The target is an acetyltransferase from a Chitinophagaceae bacterium, possibly just one domain of it: MIAANVTINPLAFIATGAICNTGCIVEHECAVGEFAHIGPGAVLCGNVKVGAGSFVGANAVIRQGVTIGNNAMIGAGAVVVKDVADGVTVVGVPAK

The starting design is a 69-residue minibinder: SRQERLMRKLPKHIPAFMRIHREFQREGRLSPAAKRIYRRILRESGVSPRDVLHFARVNFGEEFARALQ

A model of the two together, with the target as the first chain:
């Protein structure tokens, strides 16, 4: 599902069941896994991968080139500057 | 921060929120079963109903949060 005011830029891939919620931005060459949730206002910078079932909280920013694993949880407002392993929860600025 | 603390208390419930939110997006409403799941989250999280609802509103949207009530 792609909600209102979502921007999805070229070569981005959004898998089955994924949700791109209101006002989020999915930059060039991102991949959003099956049933992942990209929260309102979140920004996936270029070439970001979000694993299946993962949750990206509202207004989080994921730095270019970061890989977020499967079933990972990114807190609202977090700034993620390095990869997040499967099943890991990170919060804050910078996210930890 | 309060949002960071809520994130620490709610992570095990986020998959359930994601499932019932997908039902809401697909069907435009929440089934009685989905509402029971929400009430279970309230009991098990130990987080105030106001804060859980705020978490849902922020991360899933106003219409979903309204449907939970």
């Amino acid at each position: 599902m792609i909600a209102a005011n979502v921007t999805i830029n070229p070569l981005a891939f959004i898998a089955t069941g994924a949700i791109c919620n209101t006002g989020c931005i999915v930059e060039h060459e991102c991949a959003v896994g099956e049933f992942a949730h990209i929260g309102p206002g979140a920004v996936l910078c270029g070439n970001v991968k979000v694993g299946a079932g993962s949750f990206v909280g509202a207004n989080a920013v994921i730095r270019q080139g970061v890989t977020i694993g499967n079933n990972a949880m990114i807190g609202a407002g977090a700034v993620v500057v390095k990869d997040v392993a499967d099943g890991v929860t990170v919060v804050g600025v910078p996210a930890k | 921060s309060r949002q960071e603390r809520l994130m620490r208390k709610l992570p095990k419930h986020i998959p359930a929120f994601m499932r019932i939110h997908r039902e809401f997006q697909r069907e435009g409403r929440l089934s009685p079963a989905a509402k029971r799941i929400y009430r279970r989250i309230l009991r098990e999280s130990g987080v105030s109903p106001r804060d859980v609802l705020h978490f849902a509103r922020v991360n899933f949207g106003e219409e979903f949060a309204r449907a939970l009530q």

The site is built from target loops. It offers hydrophobic side chains, including Ile19, Phe35, Phe55, Met73 and Val91, alongside polar ones such as Asn21, His37 and Thr89. The binder meets it with helices 1 and 3. Both chains have a Phe55, so watch which is meant.

The structures and binding effects here are a prediction model's presumably reasonable guesses, and none has been measured. Each variant makes two swaps in the parent, the best design so far, and is compared with it.

## Variant 1: positions 7 and 8

Q: Binder Met7 lies against target Phe55, Met73, Gly75, Thr89 and Val91, while its helix 1 neighbor Arg8 only grazes Val91. What happens with Met7 to Ala and Arg8 to Tyr?

A: Predicted affinity falls, and the parent stays. Ala7 hardly reaches target Val91, and Tyr8 finds no lasting contact. A lone methyl group probably leaves bare the patch that methionine covers.

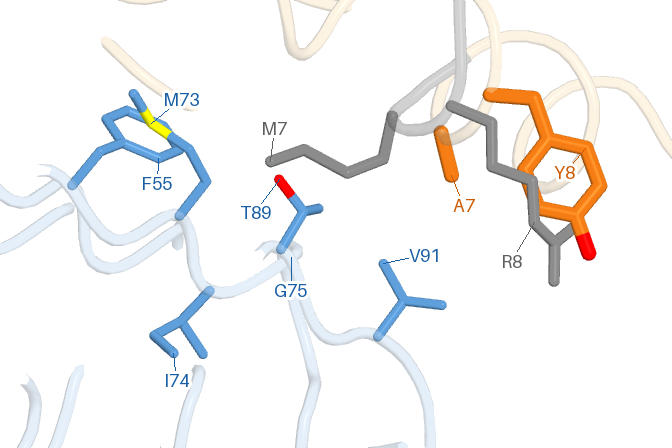
Met7 to Ala and Arg8 to Tyr near target Phe55, Met73 and Val91, with old side chains gray, new ones orange and target residues blue. Only one of the repeated predictions is pictured each time, with dashes for its possible hydrogen bonds; the text counts only contacts that most of the models share.

## Variant 2: positions 18 and 21

Q: Further along helix 1, Met18 rests on target His37 and Phe55, and binder His21 on target Ile19. How do Met18 to Arg and His21 to Ala fare?

A: The variant badly underperforms in silico and is dropped. The model cannot place it with confidence. Burying a charge where methionine sits could be costly, as could removing the histidine ring.

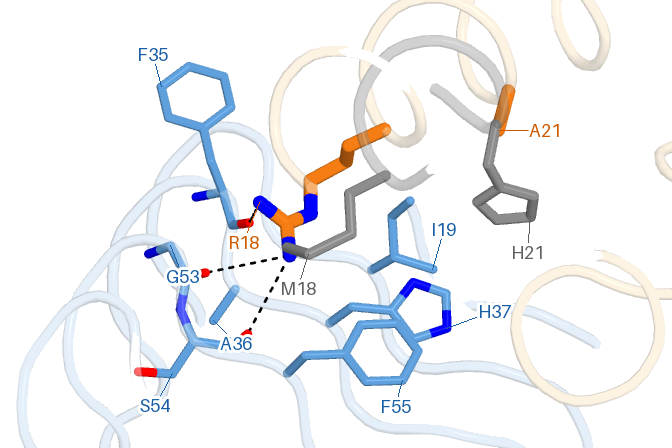
Met18 to Arg and His21 to Ala, with target Ile19, His37 and Phe55.

## Variant 3: positions 11 and 22

Q: On helix 1, Pro11 skims target Met73 and Thr89, and Arg22 leans on target Ile19 and Phe35. What about Pro11 to Arg and Arg22 to Phe?

A: Predicted affinity rises sharply, making this the new parent. Arg11 settles against target Thr89, and Phe22 covers target Gly17, Ile19 and Phe35. An aromatic ring plausibly suits that nonpolar patch better than a charge does, and replacing proline may steady the helix. Either swap could be responsible.

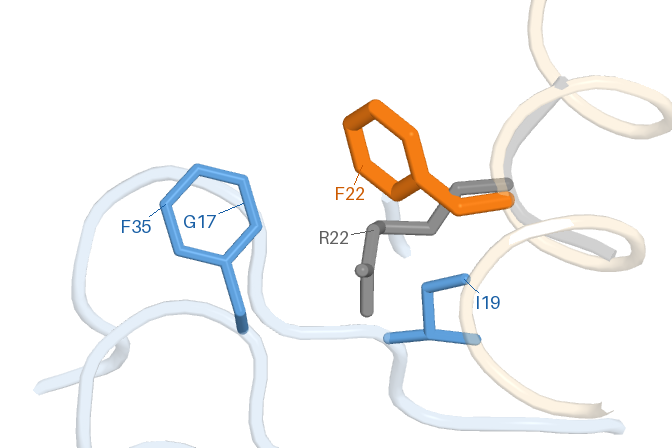
Arg22 to Phe beside target Gly17, Ile19 and Phe35.

## Variant 4: positions 11 and 55

Q: Binder Arg11 now touches target Thr89, and binder Phe55, on helix 3, brushes the target's Phe55. What follows from Arg11 to Leu and Phe55 to Arg?

A: This variant is far less likely to bind, by the model, so the parent stands. No reliable pose emerges to explain why, though a new charge beside the target's aromatic ring is one suspect.

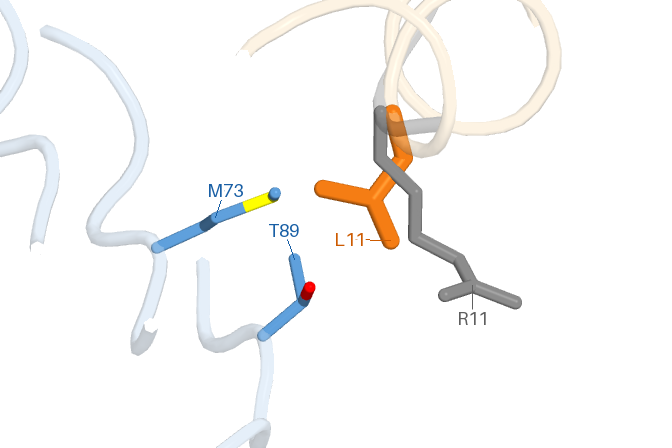
Arg11 to Leu, overlaid on the parent's pose, near target Met73 and Thr89.

## Variant 5: positions 4 and 21

Q: Glu4, early in helix 1, contacts target Val91, and binder His21 contacts target Ile19. What do Glu4 to Leu and His21 to Met do?

A: Predicted affinity decreases steeply, and neither swap is kept. The binder's placement becomes uncertain. Both old residues touch hydrophobic partners, yet that apparently does not make greasier replacements a good fit.

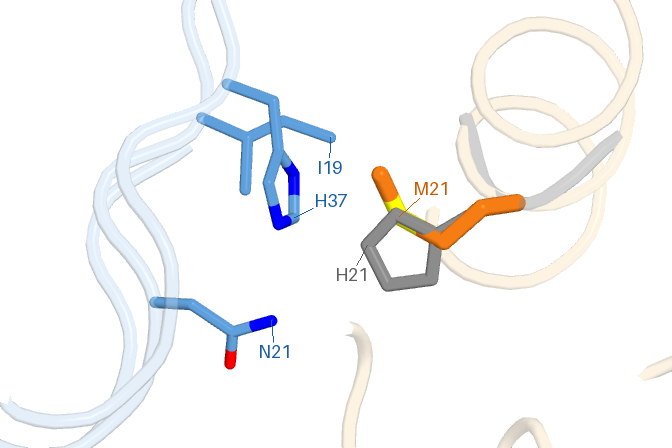
His21 to Met, overlaid on the parent's pose, with target Ile19, Asn21 and His37.

## Variant 6: positions 10 and 22

Q: Binder Leu10 has no consistent contact with the target, whereas Phe22 covers target Gly17, Ile19 and Phe35. How does the model treat Leu10 to Pro and Phe22 to Ala?

A: The pair underperforms in silico by a wide margin and is discarded. There is no trustworthy pose. Proline, lacking a backbone NH, may disrupt helix 1, while alanine gives up the ring's broad surface.

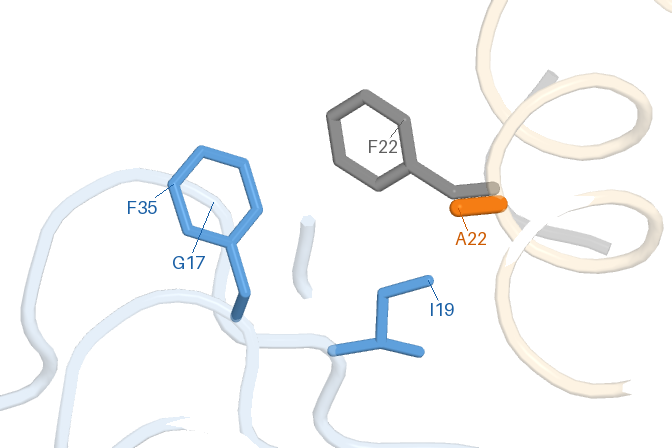
Phe22 to Ala, overlaid on the parent's pose, by target Gly17, Ile19 and Phe35.

## Variant 7: positions 15 and 60

Q: Pro15 on helix 1 sits against target Met73. Phe60 on helix 3 contacts target His37 and Phe55, and its backbone hydrogen-bonds to target Asn21. What comes of Pro15 to Glu and Phe60 to Val?

A: Predicted affinity falls a long way, leaving the parent in place. The model settles on no clear arrangement. Valine may be too short to replace the ring, and glutamate may sit poorly against methionine.

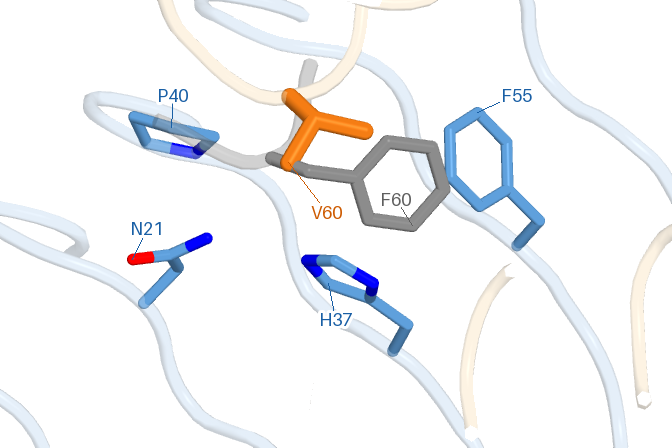
Phe60 to Val among target Asn21, His37, Pro40 and Phe55.

## Variant 8: positions 8 and 22

Q: Binder Arg8 lightly touches target Val91 and Lys96, and Phe22 lies across target Gly17, Ile19 and Phe35. What is the effect of Arg8 to Phe and Phe22 to Lys?

A: The variant is less likely to bind, by the model, and is set aside. Phe8 gains contact with target Thr89 and Val91, but Lys22 keeps only target Ile19. The ring gained seems not to repay the ring lost.

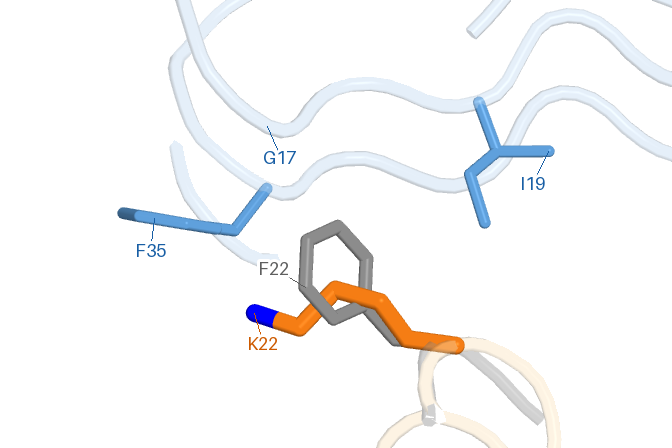
Phe22 to Lys next to target Gly17, Ile19 and Phe35.

## Variant 9: positions 7 and 24

Q: Binder Met7 spans target Phe55, Met73, Gly75, Thr89 and Val91, while Phe24, also on helix 1, has no steady target partner. What about Met7 to Phe and Phe24 to Leu?

A: Predicted affinity decreases, so the parent remains. Phe7 touches the same target residues and Leu24 stays off the interface, so the contacts do not explain the result.

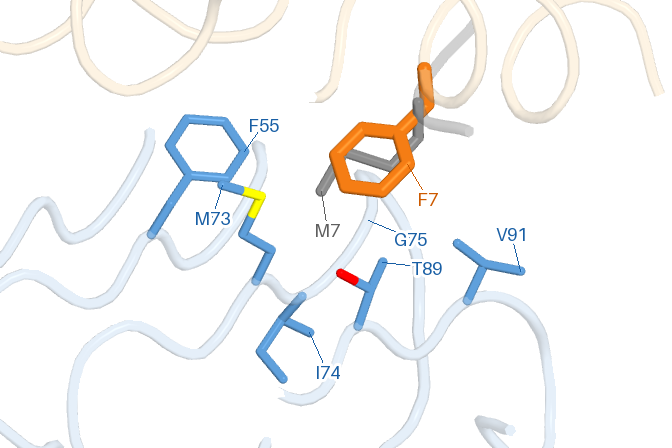
Met7 to Phe against target Phe55, Met73, Thr89 and Val91.

## Variant 10: positions 4 and 59

Q: Binder Glu4 rests on target Val91. Asn59 on helix 3 touches target Phe55, hydrogen-bonds through its backbone to target His37, and bonds to the backbone of target Ala58. How do Glu4 to Leu and Asn59 to Asp fare?

A: They underperform heavily in silico and are not kept. Both new residues retain the old contacts, but binder Met7 loses target Gly75 and Val91. Helix 1 may shift, or aspartate's charge may be unwelcome where a neutral amide fits.

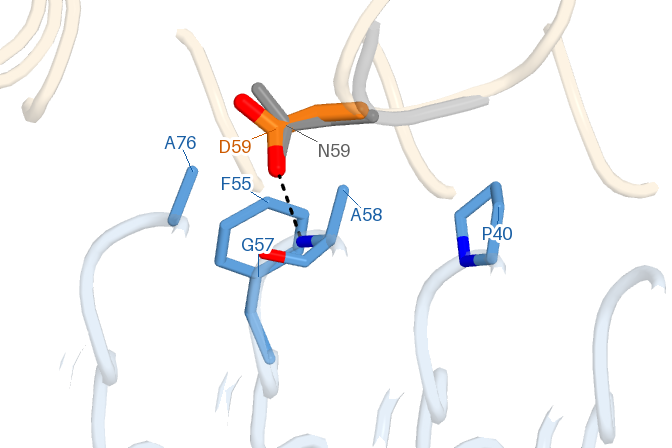
Asn59 to Asp near target Pro40, Phe55 and Ala58.

## Variant 11: positions 3 and 4

Q: Near the start of helix 1, Gln3 just reaches target Ala76, and Glu4 meets target Val91. What happens with Gln3 to Met and Glu4 to Asp?

A: Predicted affinity increases, and this variant becomes the parent. Met3 still only grazes target Ala76, and Asp4 stays on target Val91, keeping the negative charge on a shorter side chain. The contacts offer no clear reason for the gain.

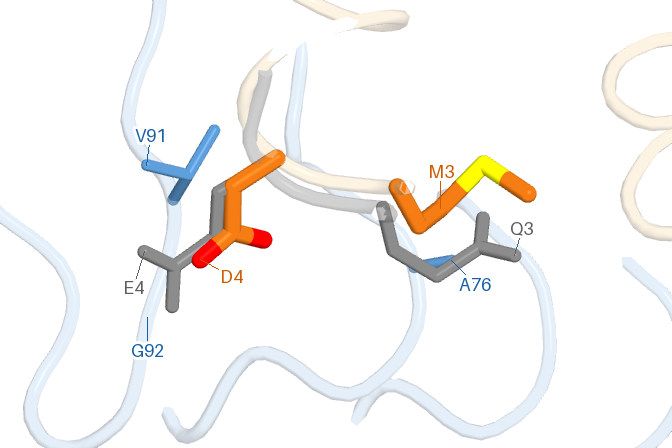
Gln3 to Met and Glu4 to Asp, with target Ala76, Val91 and Gly92.

## Variant 12: positions 11 and 14

Q: In this parent, Arg11 lies along target Met73 and Thr89, and Ile14, a helical turn away, along target Phe55 and Met73. What do Arg11 to Ile and Ile14 to Leu do?

A: By the model, the variant is much less likely to bind, and it is dropped. Its pose is unresolved. Branched isoleucine may lack arginine's reach, and position 14 may be sensitive to shape as well as greasiness.

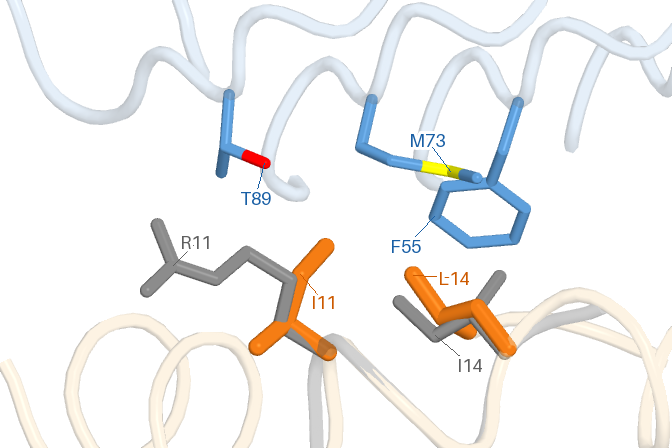
Arg11 to Ile and Ile14 to Leu beside target Phe55, Met73 and Thr89.

## Variant 13: positions 21 and 22

Q: Binder His21 touches target Ile19, while Phe22 now covers target Met1, Gly17, Ile19 and Phe35. What follows from His21 to Glu and Phe22 to Thr?

A: Predicted affinity falls sharply, and the parent holds. Binder Glu21 forms hydrogen bonds to target Asn21 and His37, but Thr22 scarcely meets target Ile19, and binder Met18 loses target Gly53. New hydrogen bonds, which must compete with water, probably cannot offset the lost nonpolar packing.

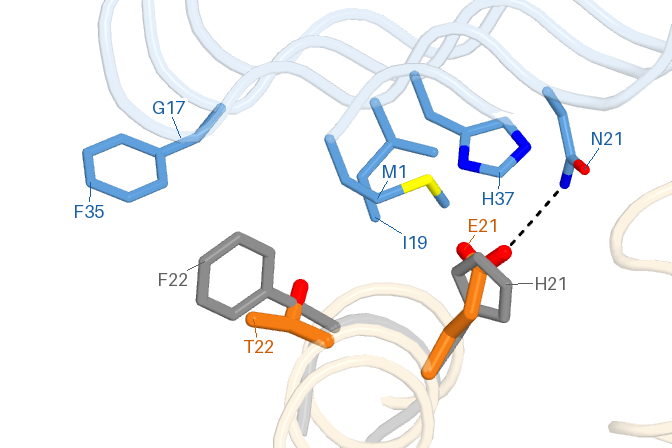
His21 to Glu and Phe22 to Thr among target Ile19, Asn21, Phe35 and His37.

## Variant 14: positions 3 and 22

Q: Binder Met3 brushes target Ala76, and Phe22 sits on target Met1, Gly17, Ile19 and Phe35. How about Met3 to Val and Phe22 to Met?

A: This pair greatly underperforms in silico and goes no further. Val3 remains marginal, and Met22 keeps only target Ile19 and Phe35. Binder Arg11 gains a hydrogen bond to target Thr89 but leaves target Met73, while binder Met18 loses target His37 and Gly53. A flexible hydrophobic chain may be a poor substitute for a flat ring.

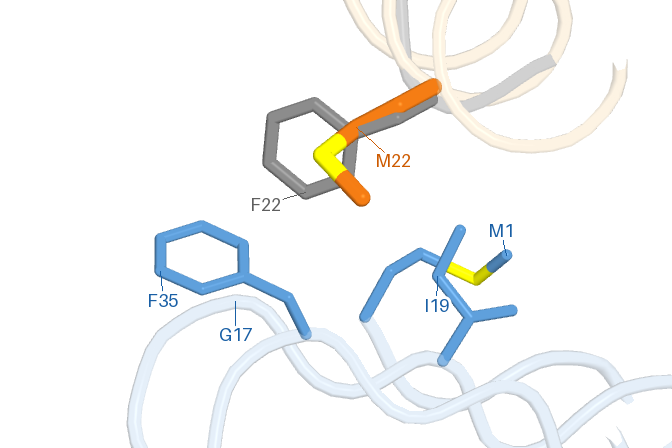
Phe22 to Met by target Met1, Gly17, Ile19 and Phe35.

## Variant 15: positions 7 and 22

Q: Binder Met7 currently contacts target Phe55, Met73, Gly75 and Val91, and Phe22 contacts target Met1, Gly17, Ile19 and Phe35. What comes of Met7 to Leu and Phe22 to Tyr?

A: The variant outperforms the parent in silico and replaces it. Tyr22 keeps the ring's partners, and Leu7 rests on target Phe55 and Thr89. Binder Met18 gains target Ala36, and the two Phe55 rings now pack together, although binder Arg11 and Pro15 ease off target Thr89 and Met73, respectively. The helices may seat better overall, but neither swap can take sole credit.

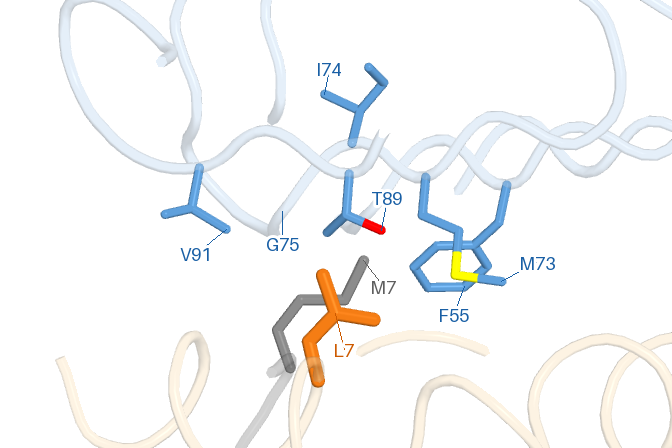
Met7 to Leu near target Phe55, Met73, Thr89 and Val91.

## Variant 16: positions 55 and 59

Q: Binder Phe55 and Asn59 both press on target Phe55, and Asn59 also hydrogen-bonds with target His37 and Ala58. What is the effect of Phe55 to Met and Asn59 to Ala?

A: Predicted affinity decreases greatly, so the parent is retained. The model offers no dependable pose. Alanine cannot make a side-chain hydrogen bond and methionine has no ring, so helix 3 probably loses some of its hold.

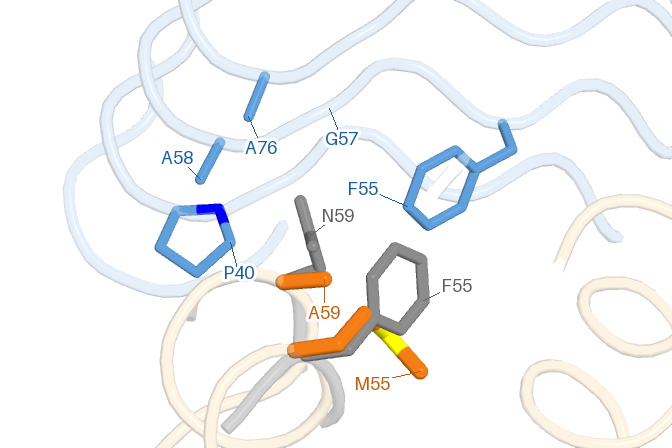
Binder Asn59 to Ala and Phe55 to Met, with target Pro40, Phe55 and Ala58.

## Variant 17: positions 15 and 55

Q: Binder Pro15 now only skims target Met73, and binder Phe55 lies against target Phe55. What happens with Pro15 to Tyr and Phe55 to Trp?

A: The model finds this variant far less likely to bind, and it is discarded. Tyr15 contacts target Asn71 and Met73 and hydrogen-bonds to the Asn71 backbone, while Trp55 stays on target Phe55. These contacts do not account for the loss, though the added bulk might strain the fit.

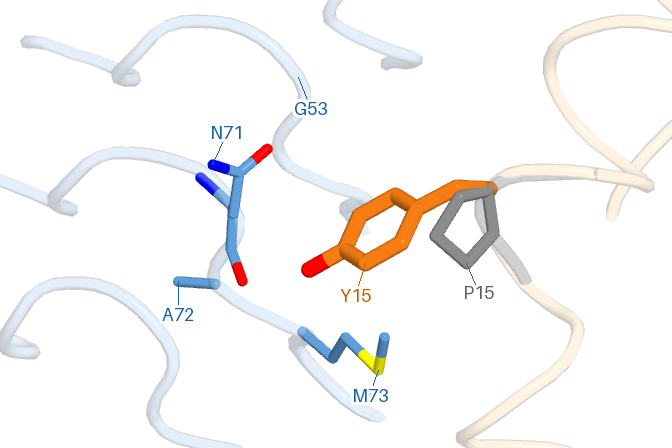
Pro15 to Tyr beside target Gly53, Asn71 and Met73.

## Variant 18: positions 4 and 58

Q: Binder Asp4 touches target Val91, and Val58 on helix 3 grazes target Pro40 and Ala58. How do Asp4 to Tyr and Val58 to Gln fare?

A: Predicted affinity falls steeply, and both swaps are dropped. The new residues keep the same partners, but binder Leu7 loses target Phe55 and Thr89, and binder Met18 loses target Ala36. A large ring at position 4 may lever helix 1 out of place.

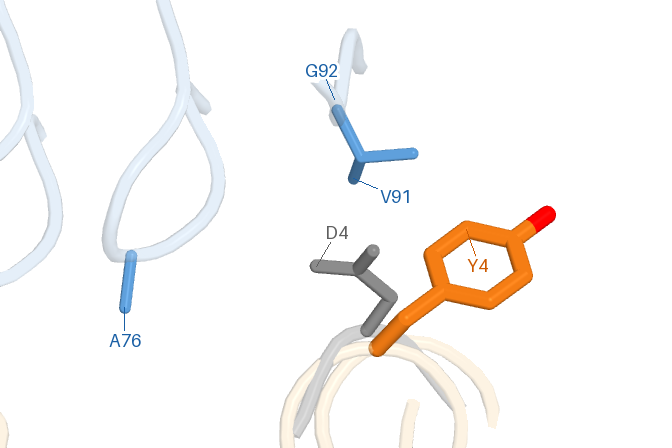
Asp4 to Tyr near target Ala76, Val91 and Gly92.

## Variant 19: positions 11 and 26

Q: On helix 1, Arg11 leans on target Met73 and Arg26 on target Met1. What do Arg11 to Leu and Arg26 to Tyr do?

A: The variant strongly underperforms in silico, and the parent stays. Leu11 contacts target Met73 and Thr89, but Tyr26 hardly reaches target Met1. Binder Pro15 regains target Met73, while binder Leu7 loses target Thr89 and the Phe55 rings no longer pack together. As in variants 4 and 12, arginine's length or charge may matter, though a second swap clouds each case.

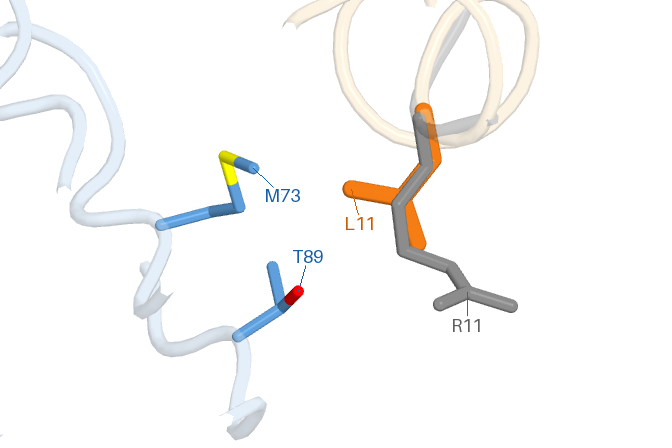
Arg11 to Leu against target Met73 and Thr89.

## What this target wants

The best design overall is variant 15: SRMDRLLRKLRKHIPAFMRIHYEFQREGRLSPAAKRIYRRILRESGVSPRDVLHFARVNFGEEFARALQ

It carries Gln3 to Met, Glu4 to Asp, Met7 to Leu, Pro11 to Arg and Arg22 to Tyr, and its predicted affinity is far above that of the starting design.

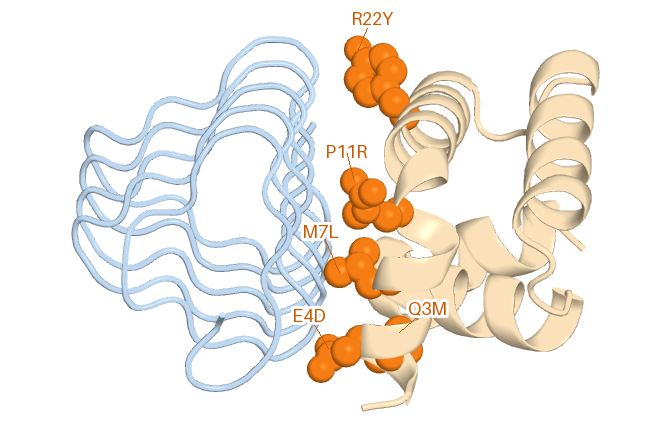
The final complex, with the target pale blue, the binder pale orange and side chains that differ from the start as orange spheres.

Because the swaps come in pairs, each single-position lesson is an inference. The predictions most consistently favor an aromatic ring, Phe or Tyr, at binder position 22, over target Met1, Gly17, Ile19 and Phe35. They also favor medium-sized hydrophobic side chains around target Phe55: Leu or Met at binder position 7, Ile at 14 and Met at 18. On helix 3, they favor keeping the rings of Phe55 and Phe60 and the neutral, hydrogen-bonding Asn59.

Around that core, the model prefers an acidic residue at binder position 4, Arg at 11 and His at 21, even though each touches a hydrophobic target residue. The predictions argue against making those positions greasy, putting charge into the core, removing the ring at 22, or adding bulk at 7, 15 and 55, even when the new side chain appears to make good contacts.